# A minibinder against the helical face of TsaB

Target sequence: MTLLALETATATCGVAVLREGGVVAQAHLHRPHVHSERLTPLVEEVLRHADASSAELDAVAVSEGPGSYTGLRIGVSTAKGWALSADAALVGVPTLEAYAARVRPMAAPGDVVCALLDARRDEVYAGAYRVTTDDVTEHAPTKALPVEALPDWMEGVPGRLWLVGDGAPKSRESLAALDAPQTLVPSDELPPSAARVARRGRQRLAAENPDDVATFEPLYVKDVHATPAPSPFA

Starting binder, 77 residues: SNEDYIVMGKAAVELIVAFGDGLSFDVEPGRDEKGNPIATLVVTNATEEDIAITREMYKSDNIKIIVKGDVITLSLR

Predicted complex (target, then binder):
């Protein structure tokens, strides 16, 4: 199986190719406003380094949101093009779940990973995931909510609370009310990864039917104030 | 050809940047006038201004544009 993965929900523009033995090639740009001009060339480059043609793709995995409205639409439109070109399966991967899965190797079972993306103003996209031996499972549902509402949004934390994502710094003080030891993961040390989208996408394909390519849409988690995403060309 | 879908995906990205939000962009299989399968980009909720901008953006390209109401369909000629 050859799987292409795209991660565009944040300022990260990421591509990975996964085969049977794992991720064989990947590339990431951690720069704002590059998705529209860089994503397709980056896919072509990563496929070339993986010695894979577009025709060989069996699946395309895409980070489905929540996140940047414009970034998500760029990623999904690109993923549809590549999936249709190869008659490949398309699978959406919840953005915060894939992000939380990055932290699992550093955490202990019973810890909670709180993945937090900046949603502007005093709001975040937040999801919480309980660490198990092999995986992460939902601890609190993905929501857009005010930072001050975070302690009421989830139940207690048996172990350590890991804070990850560009919304984590502004959320730290509010989450201290949960009375759990906290570890703040700096965003530049652990950015979102297309390699994690690839692994989660393979896992979801094995457990579920693929999404309908023609009708697939990003997961738009509504916030308190709907605002358009800035243009990547601005 | 099947790689035309990649071209349609790239066109979607160009229009997303040009128009911002409010429009829907779907890369999907379609059919030409003779019933042959083709790759399409379907844009919904387009205003008259969006249509005019789309025609101007692709006037020199090998891209066919069909408009029905507020729906723009792009394909390779």
């Amino acid at each position: 199986m050859t799987l292409l993965a795209l991660e565009t929900a944040t300022a990260t523009c990421g591509v990975a190719v996964l085969r049977e033995g794992g991720v064989v090639a990947q590339a990431h740009l951690h720069r704002p406003h590059v998705h529209s001009e860089r994503l397709t060339p980056l896919v072509e480059e990563v496929l070339r380094h993986a010695d894979a043609s577009s025709a060989e793709l069996d699946a395309v995995a895409v980070s489905e949101g929540p996140g940047s409205y414009t970034g998500l639409r760029i990623g999904v439109s690109t993923a549809k093009g590549w999936a249709l070109s190869a008659d490949a399966a398309l699978v959406g991967v919840p953005t915060l779940e894939a992000y939380a899965a990055r932290v699992r190797p550093m955490a202990a079972p019973g810890d909670v990973v709180c993945a937090l993306l900046d949603a502007r103003r005093d709001e975040v996209y937040a999801g919480a995931y309980r660490v198990t031996t092999d995986d992460v499972t939902e601890h609190a549902p993905t929501k857009a909510l005010p930072v001050e509402a975070l302690p009421d949004w989830m139940e207690g934390v048996p172990g350590r609370l890991w804070l990850v994502g560009d919304g984590a710094p502004k959320s730290r003080e509010s989450l201290a009310a949960l009375d759990a030891p906290q570890t703040l993961v700096p965003s530049d040390e652990l950015p979102p990864s297309a390699a994690r989208v690839a692994r989660r996408g393979r896992q979801r394909l094995a457990a579920e039917n693929p999404d309908d390519v023609a009708t697939f849409e990003p997961l738009y988690v509504k916030d308190v104030h709907a605002t358009p995403a800035p243009s990547p060309f601005a | 050809s099947n790689e035309d879908y990649i071209v349609m995906g790239k066109a979607a990205v160009e229009l997303i940047v040009a128009f911002g939000d409010g429009l829907s962009f779907d890369v999907e299989p379609g059919r030409d006038e003779k019933g042959n399968p083709i790759a399409t980009l379907v844009v919904t909720n387009a205003t008259e201004e969006d249509i005019a901008i789309t025609r101007e953006m692709y006037k020199s390209d090998n891209i066919k544009i069909i408009v029905k109401g507020d729906v723009i369909t792009l394909s390779l000629r």

The target is TsaB, the dimerization subunit of the tRNA threonylcarbamoyltransferase complex, from the Bacteroidota/Chlorobiota group. The site is almost entirely helical, and the binder's first helix lies along it. At one end, binder Asn2, Tyr5 and Ile6 cover target Gly81, Trp82, Leu84 and Ser85. Further along, binder Val13 and Ile16 meet target Ser36, Arg73 and Ile74. The binder's following loop passes target Tyr69 and Arg73, and its first strand runs back past target Lys80 and Leu84.

Nothing here was measured: the structures and the effects on binding all come from a prediction model. Each round makes one or more swaps in the parent, meaning the best binder so far, and is judged against it.

## The first helix and its neighboring strand

Round 1. For the binder in complex with the target, Ile6Val is predicted to be a strongly affinity-reducing change. In the parent, Ile6 rests against target Trp82 and Ser85; with valine, the model cannot place the binder with confidence. Valine keeps the β-branch but is one carbon shorter, so the extra reach toward the target's indole ring probably matters.

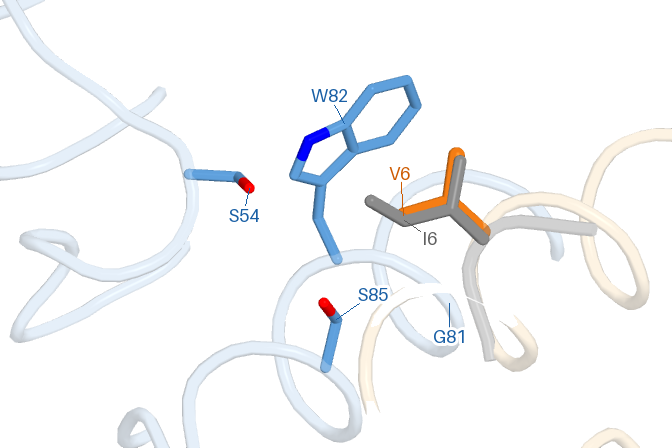
Ile6Val, with the old side chain in gray, the new one in orange, and target residues including Gly81, Trp82 and Ser85 in blue. Here and below, any dashes link polar atoms that lie close in one sampled model; only those that persist from model to model count as bonds in the text.

Round 2. Our model estimates that Ile16Glu greatly diminishes binding. Binder Ile16 lies against target Arg73 and Ile74, and the variant has no reliable docking. A glutamate beside an arginine may look attractive, but the isoleucine presumably covers nonpolar surface, including the arginine's aliphatic stem, where a carboxylate would be costly to bury.

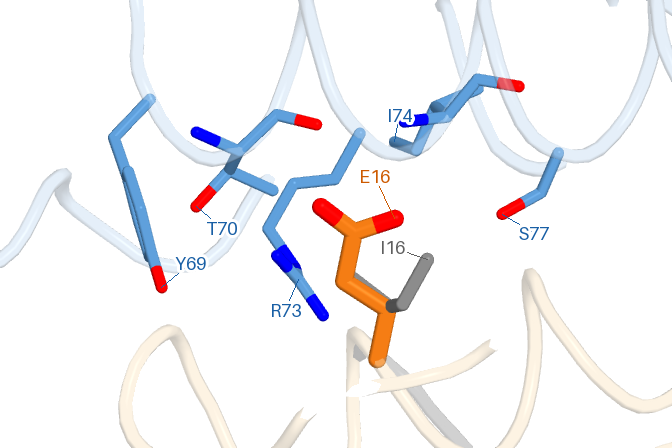
Ile16Glu overlaid on the parent's pose, beside target Thr70, Arg73 and Ile74.

Round 3. Following Val17Tyr, predicted affinity for the target decreases sharply relative to the parent. Binder Val17 only grazes target Ser36, yet tyrosine here leaves the complex without a dependable arrangement. A light contact need not mean spare room, and the ring may simply be too large.

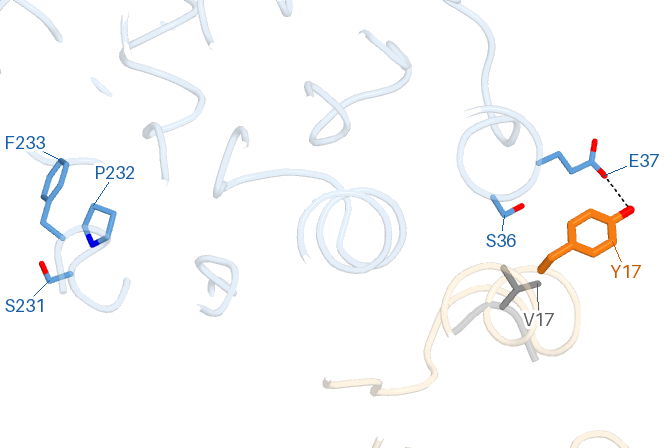
Val17Tyr near target Ser36, Glu37 and Phe233.

Round 4. In the Tyr5His variant, modelled recognition of the target is poorer. The parent's tyrosine lies across target Gly81, Leu84 and Ser85, where the glycine exposes a flat patch of helix well suited to a ring. Histidine is smaller and more polar and probably covers it less well, although its placement is too uncertain to show this.

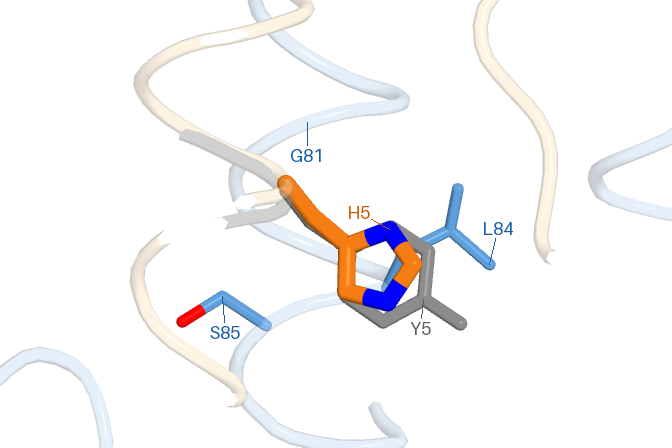
Tyr5His against target Gly81, Leu84 and Ser85.

Round 5. Glu3Gln/Tyr5Lys/Val27Asn, when placed in the parent, shifts computed binding very unfavorably. Binder Glu3 merely brushes target Ser54 and Ser85, whereas binder Tyr5 on the helix and Val27 on the strand both press on target Leu84. No convincing complex emerges. Giving that leucine two polar neighbors is a plausible cause, but the three swaps cannot be separated.

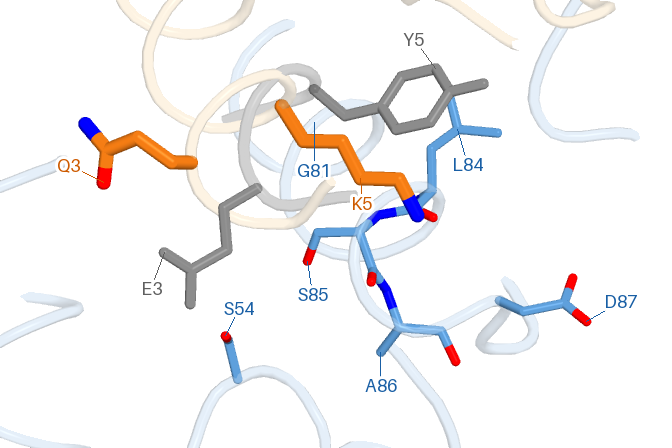
Tyr5Lys and Glu3Gln overlaid on the parent's pose, near target Ser54, Leu84 and Ser85.

Round 6. Gly9Ser is predicted to be a strongly affinity-enhancing change. Binder Gly9 just reaches target Ser77, and serine extends that light contact to target Thr78 and Gly81. Further away, binder Gly20 gains a backbone hydrogen bond to target Arg73. Serine might fill a small gap or adjust how the helix sits, though such faint local contacts hardly explain so large an effect. This variant becomes the parent.

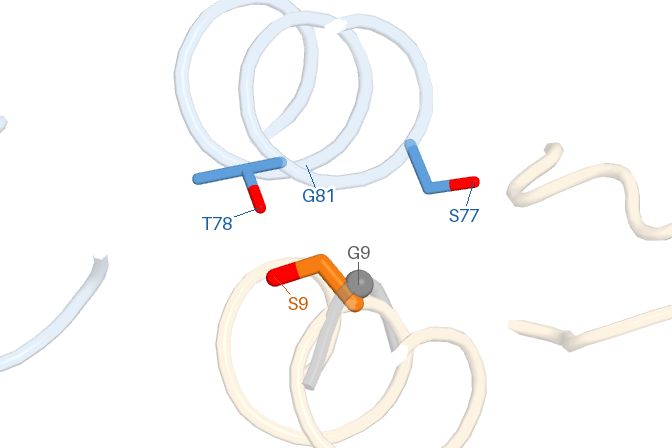
Gly9Ser facing target Ser77, Thr78 and Gly81.

Round 7. The model estimates that Val13Trp severely diminishes binding. Binder Val13 nestles against target Ser36 and Ile74, and with tryptophan the binder no longer docks with any certainty. An indole here likely holds the helix away from the target.

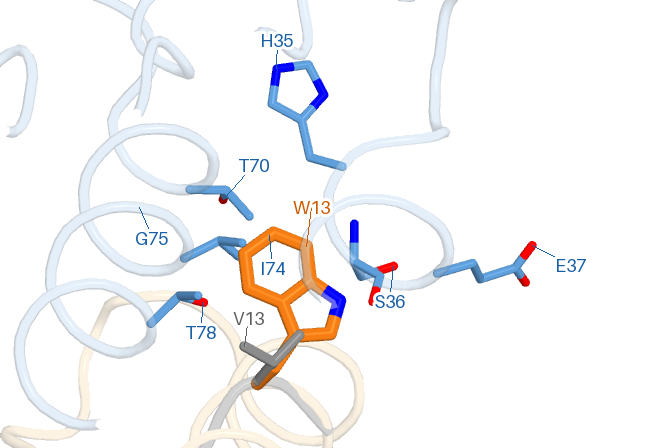
Val13Trp overlaid on the parent's pose, among target Ser36, Ile74 and Thr78.

Round 8. With Ile16Asn, expected affinity falls far below the parent's. The isoleucine's packing against target Arg73 and Ile74 gives way to an unresolved interface. Asparagine is neutral, so charge alone is unlikely to explain the earlier glutamate result; both swaps remove a branched hydrocarbon surface.

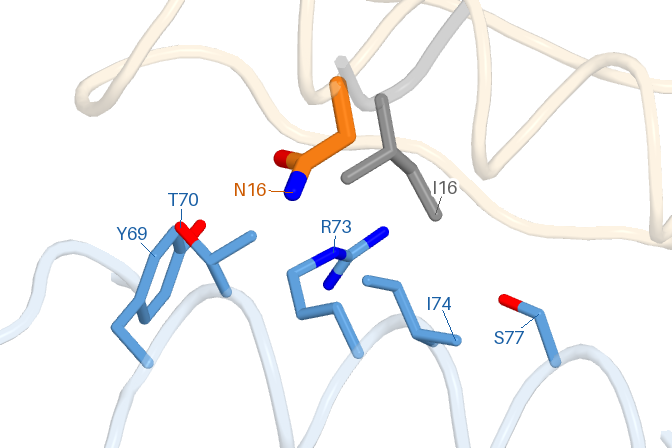
Ile16Asn beside target Thr70, Arg73 and Ile74.

## The loop and the helix face

Round 9. In the Leu23Phe variant, predicted recognition of the target is poorer. Both residues at this binder loop position make a backbone hydrogen bond to target Arg73, so the contacts do not account for the difference. The larger side chain may fit the loop less comfortably.

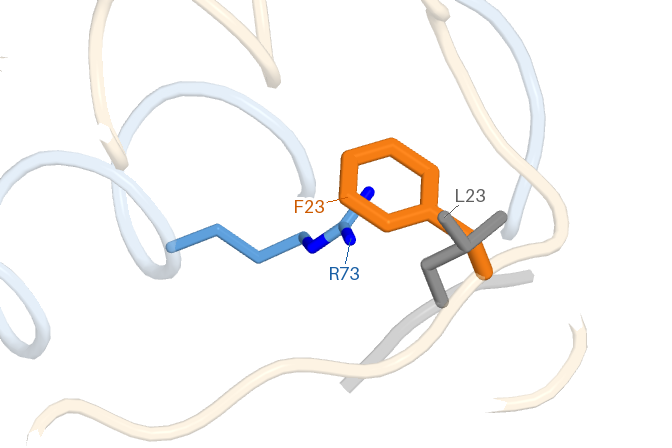
Leu23Phe near target Arg73.

Round 10. Putting Tyr5Asn into the parent shifts modelled binding very unfavorably. The ring that covers target Gly81, Leu84 and Ser85 is gone, and the binder's position becomes uncertain. Together with histidine, asparagine suggests that this patch needs a broad packing surface, which hydrogen-bonding groups alone cannot replace.

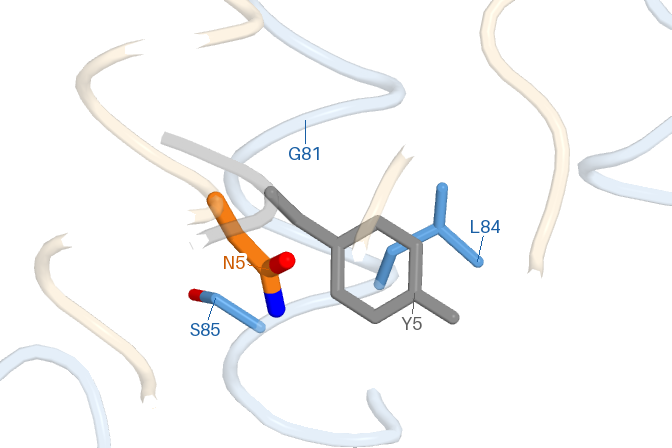
Tyr5Asn against target Gly81, Leu84 and Ser85.

Round 11. Ile6Leu/Val13Ser/Ile16Leu is computed to be a strongly affinity-reducing combination. It alters three packing positions on the binder's helix: 6 against target Trp82 and Ser85, 13 against target Ser36 and Ile74, and 16 against target Arg73 and Ile74. No trustworthy complex results. Leucine branches differently from isoleucine, and serine brings a hydroxyl to a partly nonpolar spot; any of these could be responsible.

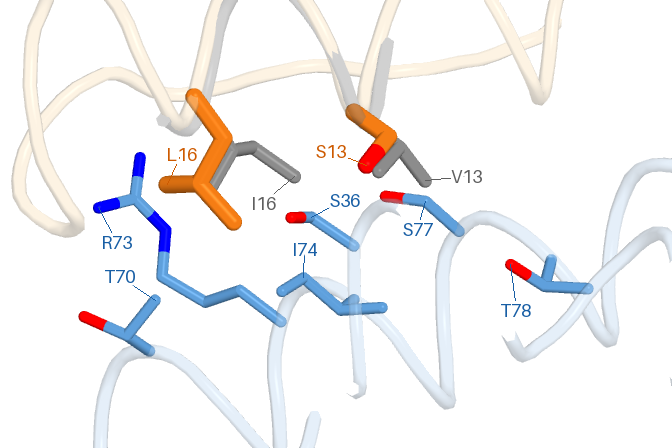
Ile16Leu and Val13Ser overlaid on the parent's pose, near target Ser36, Arg73 and Ile74.

Round 12. Our model estimates that Val13Ala/Phe19Leu/Glu28Arg boosts binding. Binder Ala13 keeps the valine's contacts with target Ser36 and Ile74. Binder position 19 has no consistent contact before or after, position 28 still only skims target Leu84, and binder Phe25 loses its packing against target Arg73. Alanine is compact and favors helices, which may help seat this one, but no single swap can take the credit. All three pass into the new parent.

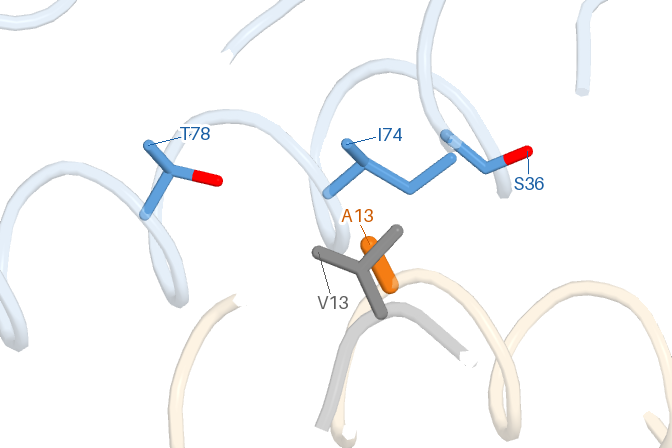
Val13Ala facing target Ser36, Ile74 and Thr78.

Round 13. After Ile16Glu/Gly20Arg/Gly22Ile, predicted affinity drops steeply. In this parent, Ile16 contacts target Thr70 as well as Arg73 and Ile74. In the binder's loop, Gly20 lightly touches target Arg73 and Gly22 has no regular partner. The variant cannot be docked reliably. Ile16Glu was already damaging alone and may be sufficient, though replacing two glycines could also strain the turn.

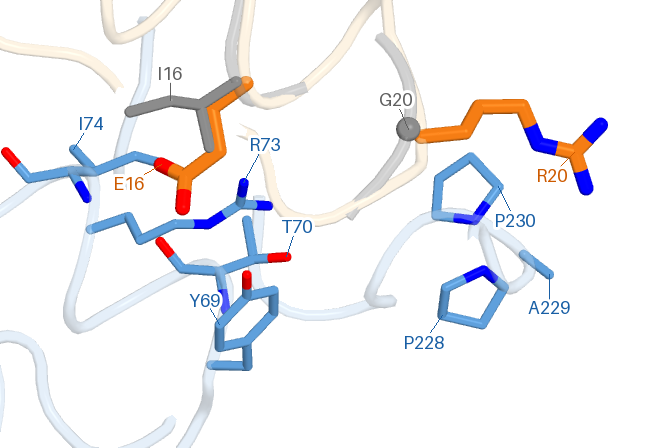
Ile16Glu and Gly20Arg overlaid on the parent's pose, near target Tyr69, Thr70, Arg73 and Ile74.

Round 14. In the Asn2Trp/Lys10Arg/Ile16Trp variant, computed recognition is much poorer. The parent sets Asn2 against target Ser85, Lys10 against target Thr40, and Ile16 against target Thr70, Arg73 and Ile74. All three side chains grow, and the model finds no secure fit. Crowding at binder position 16 is a reasonable suspicion, but the other swaps may contribute.

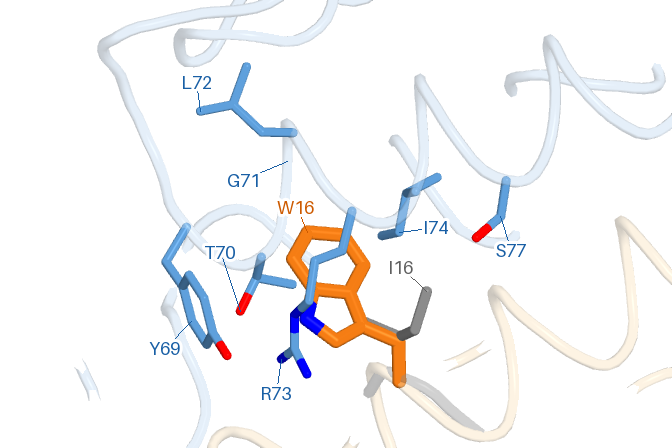
Ile16Trp overlaid on the parent's pose, among target Thr70, Arg73, Ile74 and Ser77.

## The strand, the loop and the middle of the helix

Round 15. Ala13Val/Val27Leu/Asn62Asp, introduced into the parent, shifts predicted binding unfavorably. Binder Val27 lightly touches target Ser77, Lys80, Gly81 and Leu84, while leucine packs more firmly on Lys80 and Leu84. Binder Val13 keeps the contacts with target Ser36 and Ile74, binder Phe25 regains target Arg73, and binder position 62 makes no steady contact either way. Added packing therefore does not guarantee a better design. The result fits a preference for alanine at 13 without isolating it.

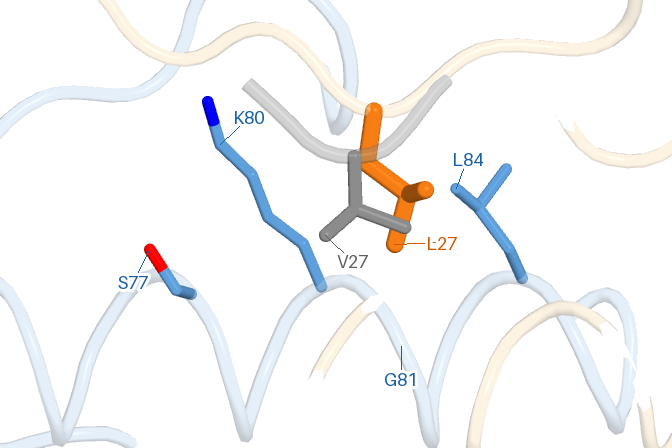
Val27Leu beside target Ser77, Lys80, Gly81 and Leu84.

Round 16. In the modelled complex, Ala12Gly/Asp21Leu/Asp26Leu is a strongly affinity-reducing change. Binder Asp21 lies against target Tyr69 and forms a salt bridge with target Arg73, while binder Asp26 pairs with target Lys80. The leucines lose both bridges, leaving only glancing contacts from position 21 to target Tyr69 and from 26 to target Lys80 and Ala214. Lost charge pairing is the likeliest explanation. However, binder Gly12, which grazes target Ser77 as the alanine does, could also loosen the helix.

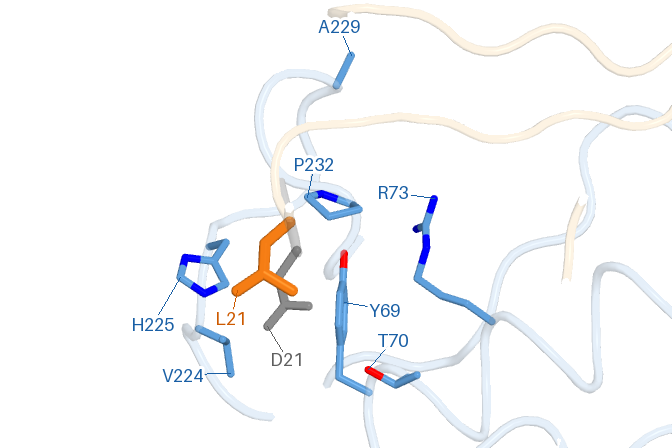
Asp21Leu near target Tyr69, Thr70 and Arg73.

Round 17. The model estimates that Ser9Gly leaves binding essentially unchanged. Binder Ser9 brushes target Thr40, Ser77, Thr78 and Gly81. Glycine retains the light contacts with Ser77 and Thr78, and binder Asp21 stops packing against target Tyr69. This reverses the swap of round 6 without giving back its gain, so the serine's value seems to depend on the surrounding sequence. Perhaps the swaps of round 12 seat the helix well enough without it. The parent keeps Ser9.

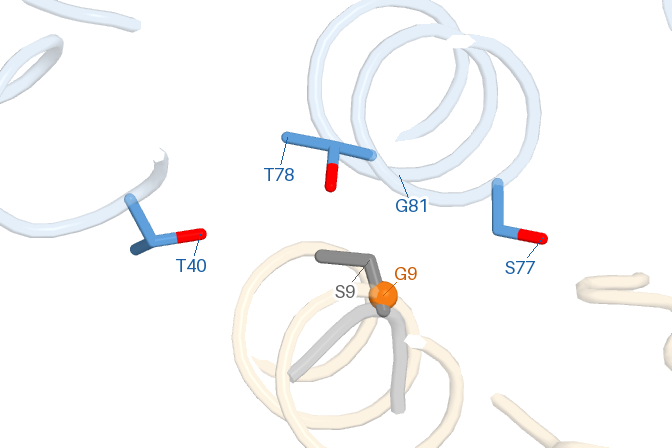
Ser9Gly facing target Thr40, Ser77, Thr78 and Gly81.

Round 18. Following Leu23Pro, predicted affinity increases over the parent's. In this parent, Leu23 makes only faint contact with target Tyr69 and Arg73, and proline recovers the backbone hydrogen bond to Arg73 seen in earlier designs. Its ring restricts the backbone and may hold the loop in a suitable shape. Phenylalanine made that bond too and fared worse than its own parent, so loop geometry probably matters beyond the bond itself. Pro23 is kept.

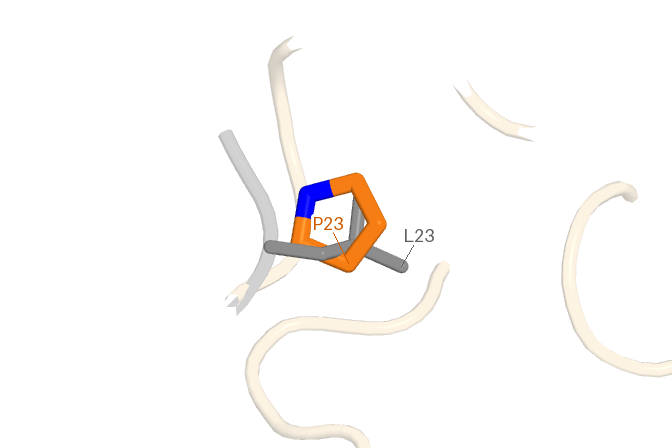
Leu23Pro in close-up, with no target residue near enough to be drawn.

## The whole interface

The best design is the round 18 variant, which carries Gly9Ser/Val13Ala/Phe19Leu/Leu23Pro/Glu28Arg. Its interface is modelled with confidence, and it is predicted to bind far better than the starting binder.

Final sequence: SNEDYIVMSKAAAELIVALGDGPSFDVRPGRDEKGNPIATLVVTNATEEDIAITREMYKSDNIKIIVKGDVITLSLR

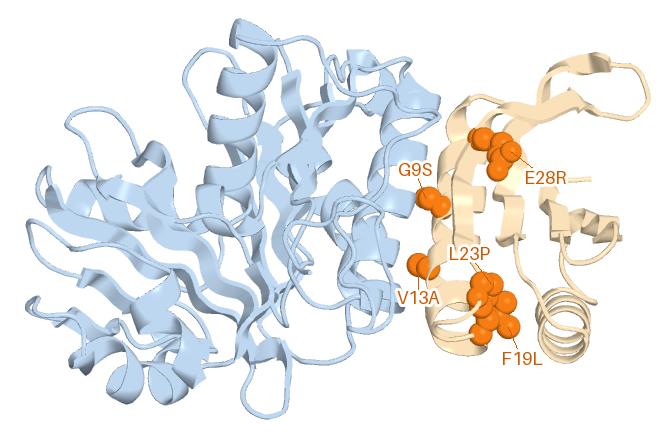
The final complex, with the target in pale blue, the binder in pale orange, and side chains that differ from the start as orange spheres.

The predictions favor a binder helix with closely fitted side chains at three positions. Tyr5 supplies a broad ring over target Gly81, Leu84 and Ser85. Ile6 reaches target Trp82 and Ser85, and Ile16 lays a branched nonpolar surface against target Thr70, Arg73 and Ile74. Each fares worse in every replacement tried alone. Between them, small residues are favored: serine or, in the later background, glycine at binder position 9, and alanine or valine at 13, with a tentative edge to alanine. Binder Asn2 and Lys10 add contacts with target Ser85 and Thr40, respectively.

Along the loop and strand, the favored chemistry is more polar. Target Arg73 takes backbone hydrogen bonds with binder Gly20 and Pro23 and a salt bridge with binder Asp21. Target Lys80 pairs with binder Asp26, and binder Pro29 rests on target Leu84. Both aspartates look worth keeping, although they were only replaced together.

The predictions argue against large aromatics at binder positions 13, 17 and 23, polar residues at 16, smaller polar residues at 5, and shortening the side chain at 6. They favor a snug, largely nonpolar helix face, bordered by acidic side chains and a well-shaped loop that meet the target's arginine and lysine.